# Exploring a minibinder for a DUF930 domain-containing protein

The target, a DUF930 domain-containing protein: MEPNTRLEQICDFEAMKRIKQDTGKFADRAKSDITVRPQHKGHTLTVNGGAFRADGRWFELSFVCKGTPDHLHVTAFKYKIGKQIPQTKWSELGLWR

The starting binder, 63 residues long: MTFTEEELIFLNSASDLLDKVERGEATPSEKKFLFIAKAFAKKTGNKDLYEFFKELIKKVFKN

The target site combines a hydrophobic surface (Ile10, Phe13, Met16, Phe26) with a charged patch (Asp28, Arg29, Arg53). The binder covers these with helices 1 and 3, while its N-terminal loop lies along the target's Leu72 and His73. All structures and binding effects here are computed predictions, not measurements.

Each mutant is made from, and compared with, the working design, the best so far. Mutated residues belong to the binder, and their contact partners to the target.

## Phe52Val

Phe52, in helix 3, rests against the target's Phe13, Met16, Phe26 and Asp28. Should valine here be considered a downgrade?

Prediction: Yes, a large downgrade.

The mutant has no reliable modelled pose. A small, branched side chain probably cannot fill the space the ring occupies.

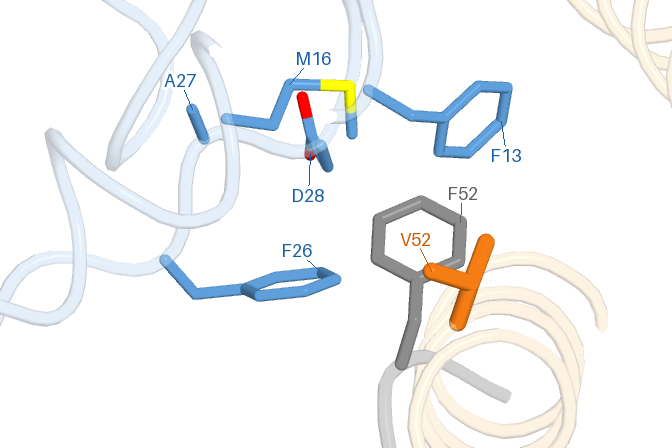
Phe52Val near target Phe13, Met16, Phe26 and Asp28, with the old side chain gray, the new one orange and target residues blue. Only one of the repeated predictions is pictured each time, with dashes for its possible hydrogen bonds; only those that persist from model to model count as bonds in the text.

## Leu49Tyr

Leu49, also in helix 3, touches the target's Phe13. Does tyrosine improve binding?

Prediction: No, binding is expected to decline sharply.

No convincing complex emerges, so the new contacts are unknown. The larger ring may not fit beside Phe13.

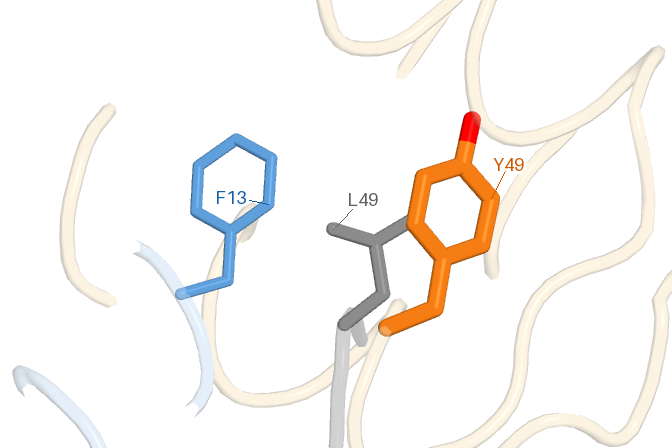
Leu49Tyr beside target Phe13.

## Glu5Ile

Glu5, in helix 1, lies against the target's Arg6 and forms a salt bridge with it. Would isoleucine hurt the binder's hold?

Prediction: No, it should actually help.

Ile5 stays against Arg6 and also reaches Leu72. Added hydrophobic contact apparently outweighs the salt bridge. Glu5Ile joins the working design.

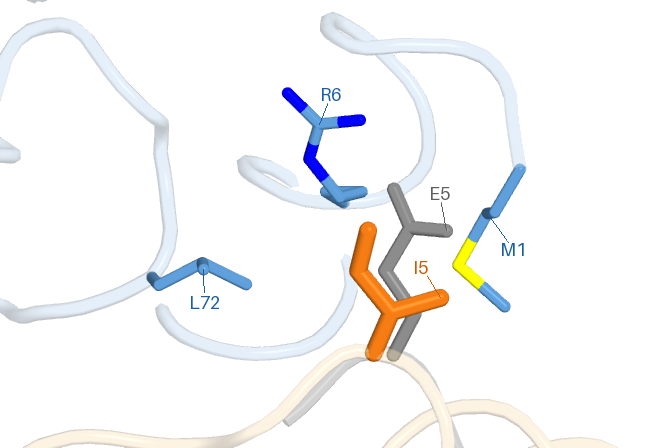
Glu5Ile with target Met1, Arg6 and Leu72.

## Thr2Arg

Thr2, in the N-terminal loop, touches and hydrogen-bonds to the target's His73. Is arginine a step down?

Prediction: No, essentially a lateral move.

Arg2 touches His73 without the hydrogen bond, while the backbone of binder Met1 trades His73 for the target's Glu14 and Val74. These changes may cancel. Thr2 stays.

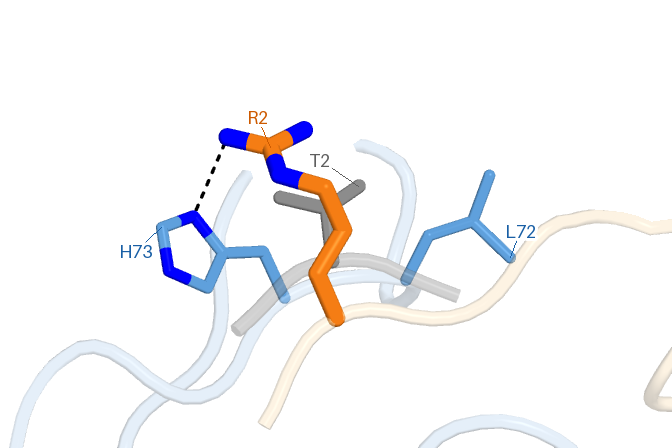
Thr2Arg beside target Leu72 and His73.

## Leu11Gln

Leu11, in helix 1, leans on the target's Phe13. Does the glutamine version bind better?

Prediction: No, computed binding falls steeply.

Gln11 still meets Phe13, but a polar amide is probably a poorer partner for that ring. Binder Asp48 also loses contact with it.

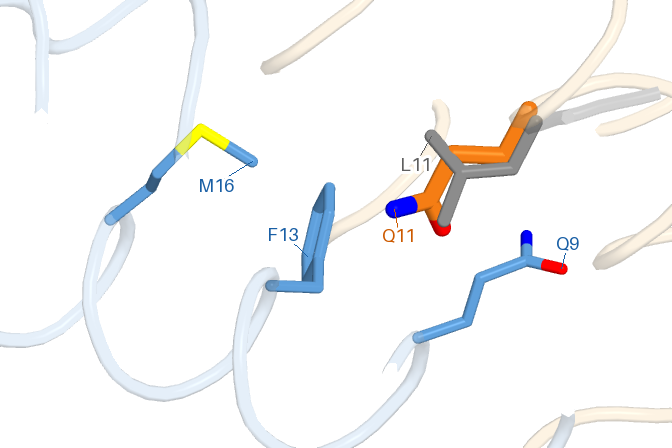
Leu11Gln with target Gln9, Phe13 and Met16.

## Lys59Val

Lys59, in helix 3, forms a salt bridge with the target's Asp28. Would valine weaken binding?

Prediction: No, it is expected to strengthen it.

Val59 settles against Phe26, and binder Glu22 gains a salt bridge to the target's Arg29. Either change could repay the lost charge pair. Lys59Val is carried forward.

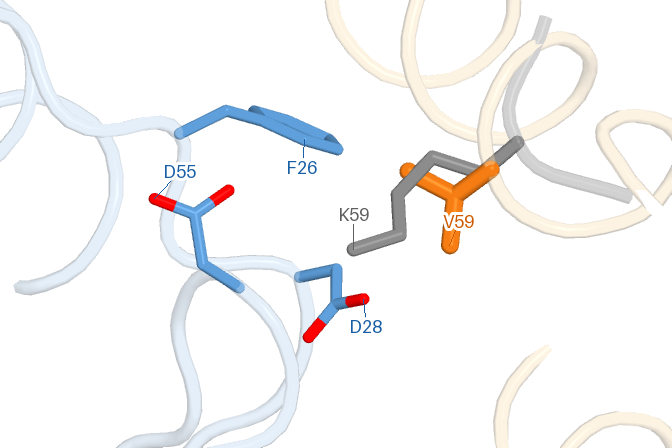
Lys59Val near target Phe26 and Asp28.

## Asp48Tyr

Asp48, in helix 3, touches the target's Phe13 and pairs with the charge of Lys17. Does tyrosine count as a downgrade?

Prediction: Yes, a severe one.

Tyr48 touches the same residues without the salt bridge, and binder Leu49 loses Phe13. Both the missing charge and the extra bulk may contribute.

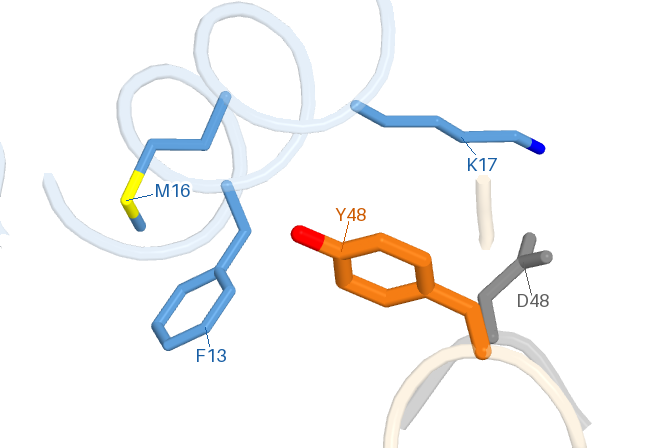
Asp48Tyr with target Phe13, Met16 and Lys17.

## Leu18Tyr

In the working design, Leu18 of helix 1 rests on the target's Arg29. Is binding improved with tyrosine?

Prediction: No, modelled binding is far weaker.

Tyr18 hydrogen-bonds to Asp28 and Arg53 but leaves Arg29, which also loses its salt bridge with binder Glu22. The ring seems to disrupt more than its new bonds repay.

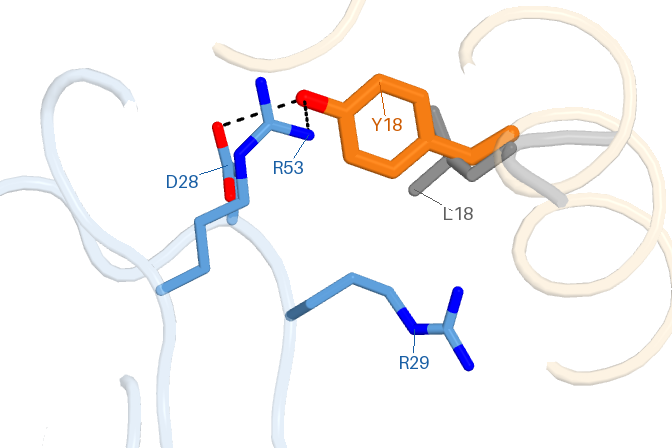
Leu18Tyr among target Asp28, Arg29 and Arg53.

## Ile9Val

Ile9, in helix 1, only grazes the target's Met1. Would trimming it to valine hurt?

Prediction: Yes, it is predicted to hurt.

Val9 makes the same marginal contact, so the contacts do not explain the loss.

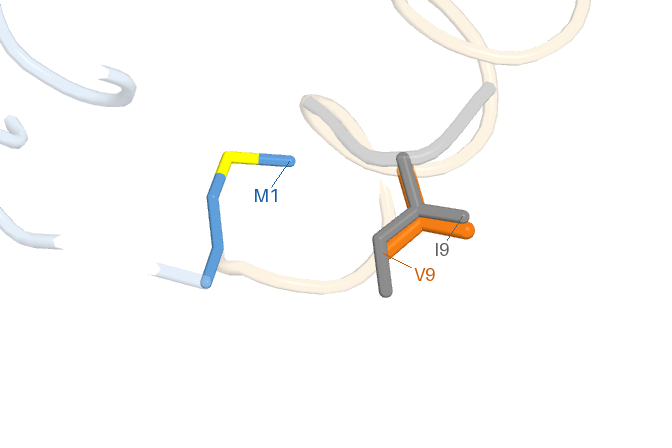
Ile9Val near target Met1.

## Glu22Tyr

Glu22, in helix 1, forms salt bridges with the target's Arg29 and Arg53 and touches Trp96. Is the tyrosine mutant a downgrade?

Prediction: Yes, a downgrade.

Tyr22 lies against Asp28, Arg29 and Trp96, hydrogen-bonding to the Asp28 backbone and, through its own backbone, to Arg53. The salt bridges disappear, and binder Leu18 loses Arg29. The bulky ring may unsettle this patch.

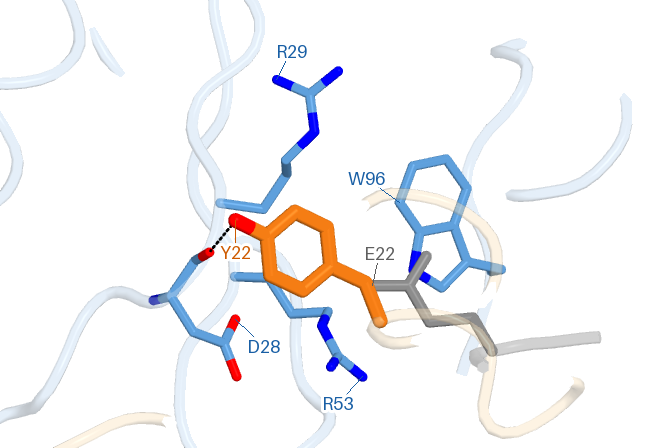
Glu22Tyr with target Asp28, Arg29, Arg53 and Trp96, the old binder overlaid on the new pose.

## Leu56Met

Leu56, in helix 3, now only brushes the target's Phe26 and Asp28. Does methionine give better binding?

Prediction: No, a large decline is expected.

Met56 makes fuller contact with both, while binder Thr2 loses the target's Leu72 and binder Asp48 loses Phe13. The longer chain may shift the binder, though the contacts hardly explain so large a drop.

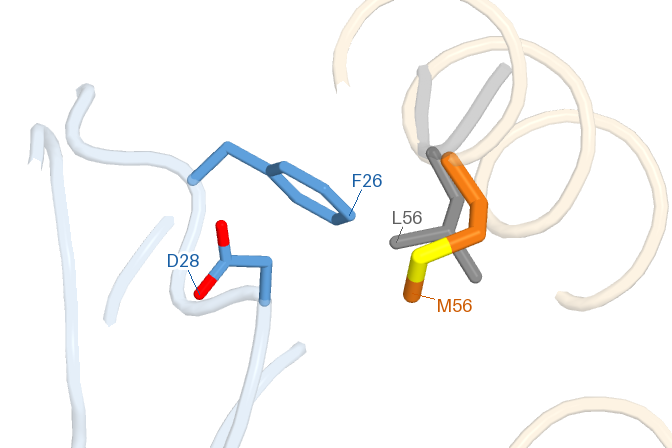
Leu56Met beside target Phe26 and Asp28.

## Phe52Tyr

Phe52 currently sits against the target's Phe13, Met16 and Phe26. Would adding a hydroxyl loosen the binder's grip?

Prediction: No, the modelled grip tightens.

Tyr52 keeps those contacts, touches Asp28 and hydrogen-bonds to its backbone. Binder Ser15 also gains a backbone hydrogen bond to the target's Arg29. The ring probably preserves the packing that valine cannot supply, while the hydroxyl adds a polar anchor. Phe52Tyr enters the working design.

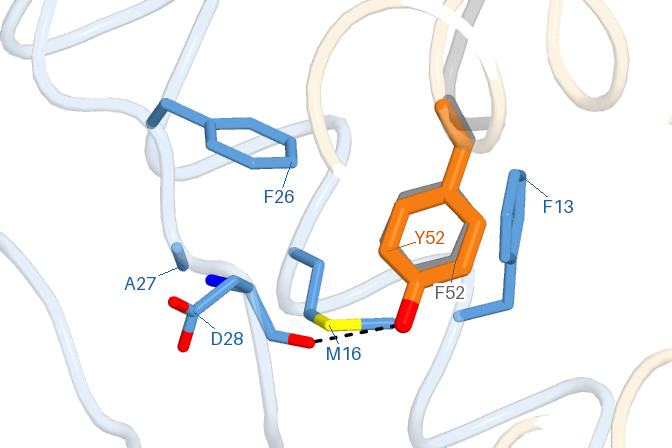
Phe52Tyr among target Phe13, Met16, Phe26 and Asp28.

## Leu11Arg

Leu11 still lies on the target's Phe13. Should arginine be considered a step backward?

Prediction: Yes, a step backward.

Arg11 keeps that contact and hydrogen-bonds to Gln9. Together with the glutamine mutant, this suggests that the position prefers a nonpolar side chain, even when a polar one finds a partner.

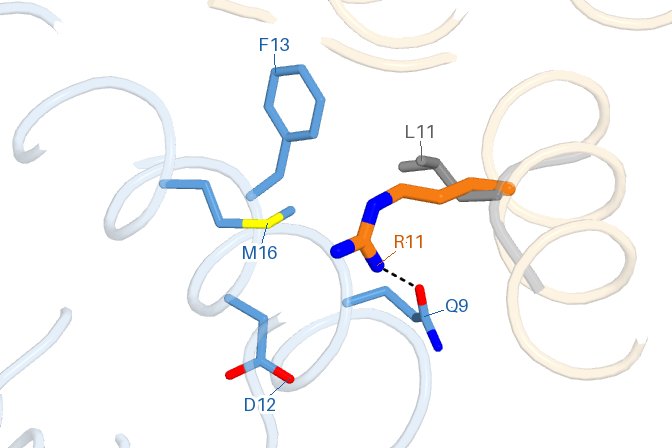
Leu11Arg with target Gln9, Asp12, Phe13 and Met16.

## Asp19Gln

Asp19, in helix 1, forms a salt bridge with the target's Arg29. Does glutamine improve on the working design?

Prediction: No, computed binding declines.

Gln19 scarcely reaches Arg29, and binder Ser15 loses its hydrogen bonds to that arginine. The negative charge likely holds Arg29 in place for its other partners.

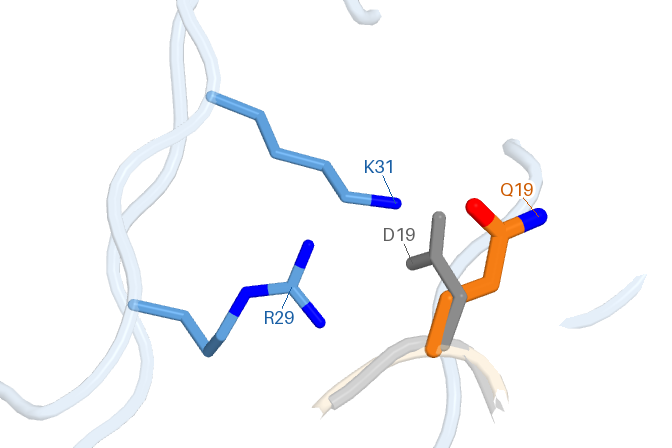
Asp19Gln near target Arg29 and Lys31.

## Asp19Met

Would replacing the same Asp19, paired with the target's Arg29, with methionine hurt binding?

Prediction: Yes, it is predicted to hurt badly.

Met19 hardly meets Arg29, and binder Ser15 again loses its hydrogen bonds. This reinforces the case for a negative charge. Methionine may fare worse than glutamine because it also lacks a strongly polar group.

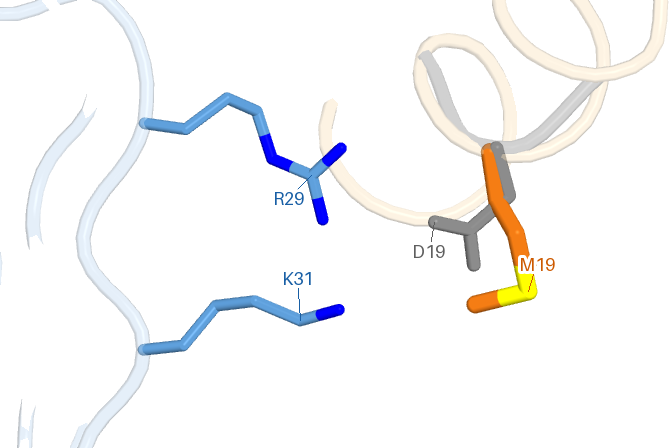
Asp19Met near target Arg29 and Lys31.

## Glu22Leu

Glu22 still bridges to the target's Arg29 and Arg53 and touches Trp96. Is leucine a downgrade?

Prediction: No, roughly an even trade.

Leu22 nestles against Asp28, Arg29 and Trp96, and its backbone hydrogen-bonds to Arg53. This packing apparently offsets the lost salt bridges, which suggests that tyrosine's difficulty here is its size or shape. Glu22 stays.

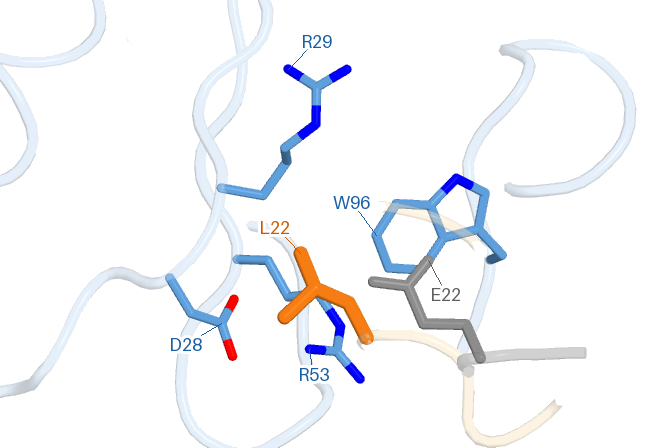
Glu22Leu with target Asp28, Arg29, Arg53 and Trp96, the old binder overlaid on the new pose.

## Leu18Ile

Leu18 remains against the target's Arg29. Does its isomer, isoleucine, bind better?

Prediction: No, binding is expected to weaken.

Ile18 has no lasting contact with the target, and binder Ser15 loses its hydrogen bonds to Arg29. Branching closer to the backbone probably gives the wrong shape to support that arginine.

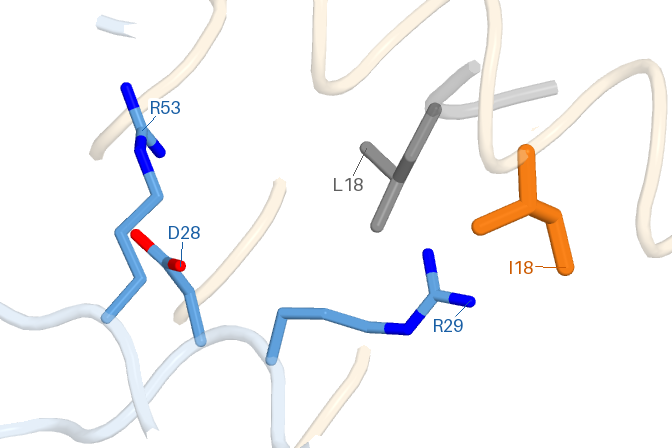
Leu18Ile near target Asp28, Arg29 and Arg53.

## Leu18Arg

Would exchanging Leu18 and its nonpolar contact with the target's Arg29 for an arginine harm binding?

Prediction: Yes, the predicted harm is large.

Arg18 forms a salt bridge with Asp28 and hydrogen-bonds to the Arg97 backbone, but sits close to the positive Arg53. Nearby salt bridges rearrange, with binder Glu22 losing Arg29. Repulsion and rearrangement plausibly outweigh the gains.

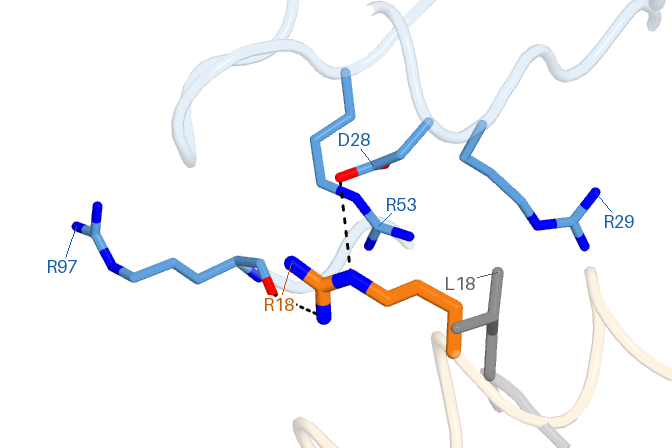
Leu18Arg among target Asp28, Arg29, Arg53 and Arg97.

## Met1Ala

The binder's Met1 touches the target's Phe13 and Lys17, and its backbone hydrogen-bonds to His73. Should alanine be considered a downgrade?

Prediction: No, essentially a sideways move.

Ala1 gives up the side-chain contacts but keeps the His73 bond and adds a backbone pairing with Val74. The backbone may matter most here. The binder keeps Met1.

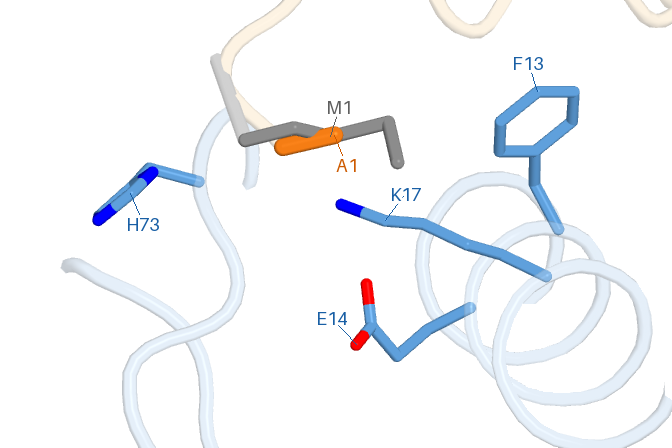
Met1Ala with target Phe13, Glu14, Lys17 and His73.

## What this target wants from a binder

The best design overall carries Glu5Ile/Phe52Tyr/Lys59Val. It is predicted to bind far better than the starting binder, with a confidently modelled interface.

Its sequence: MTFTIEELIFLNSASDLLDKVERGEATPSEKKFLFIAKAFAKKTGNKDLYEYFKELIKVVFKN

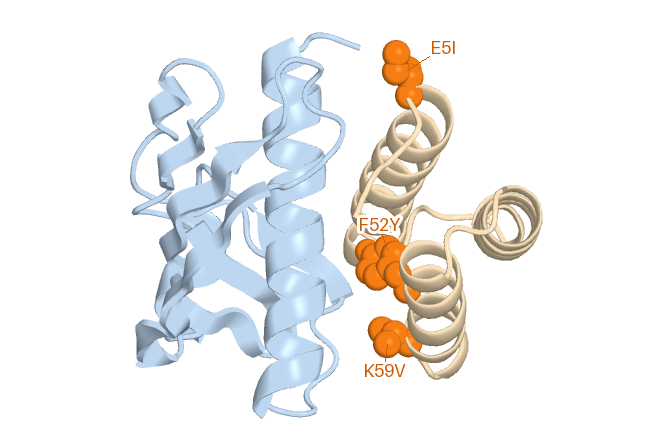
The final complex, with the target pale blue, the binder pale orange and the side chains of Glu5Ile/Phe52Tyr/Lys59Val as orange spheres.

On the target's hydrophobic surface, the predictions favor an aromatic ring at binder position 52, preferably a tyrosine that can bond to the target's Asp28 backbone. They favor binder Leu11 and Leu49 against the target's Phe13, with binder Asp48 pairing with the target's Lys17. Toward the edges, binder Ile5 and Val59 are preferred over the original charged residues.

Around the target's Arg29, the predictions favor aspartate at binder position 19 and leucine at 18, an arrangement that accompanies hydrogen bonding by binder Ser15. Position 22 accepts glutamate or leucine, and positions 1 and 2 tolerate the mutations tried.

The predictions argue against polar side chains at binder position 11, neutral ones at 19, smaller ones at 9 or 52, methionine at 56, isoleucine or arginine at 18, and tyrosine at 18, 22, 48 or 49. They tend to favor new contacts that leave the existing fit around the target's Phe13 and Arg29 intact.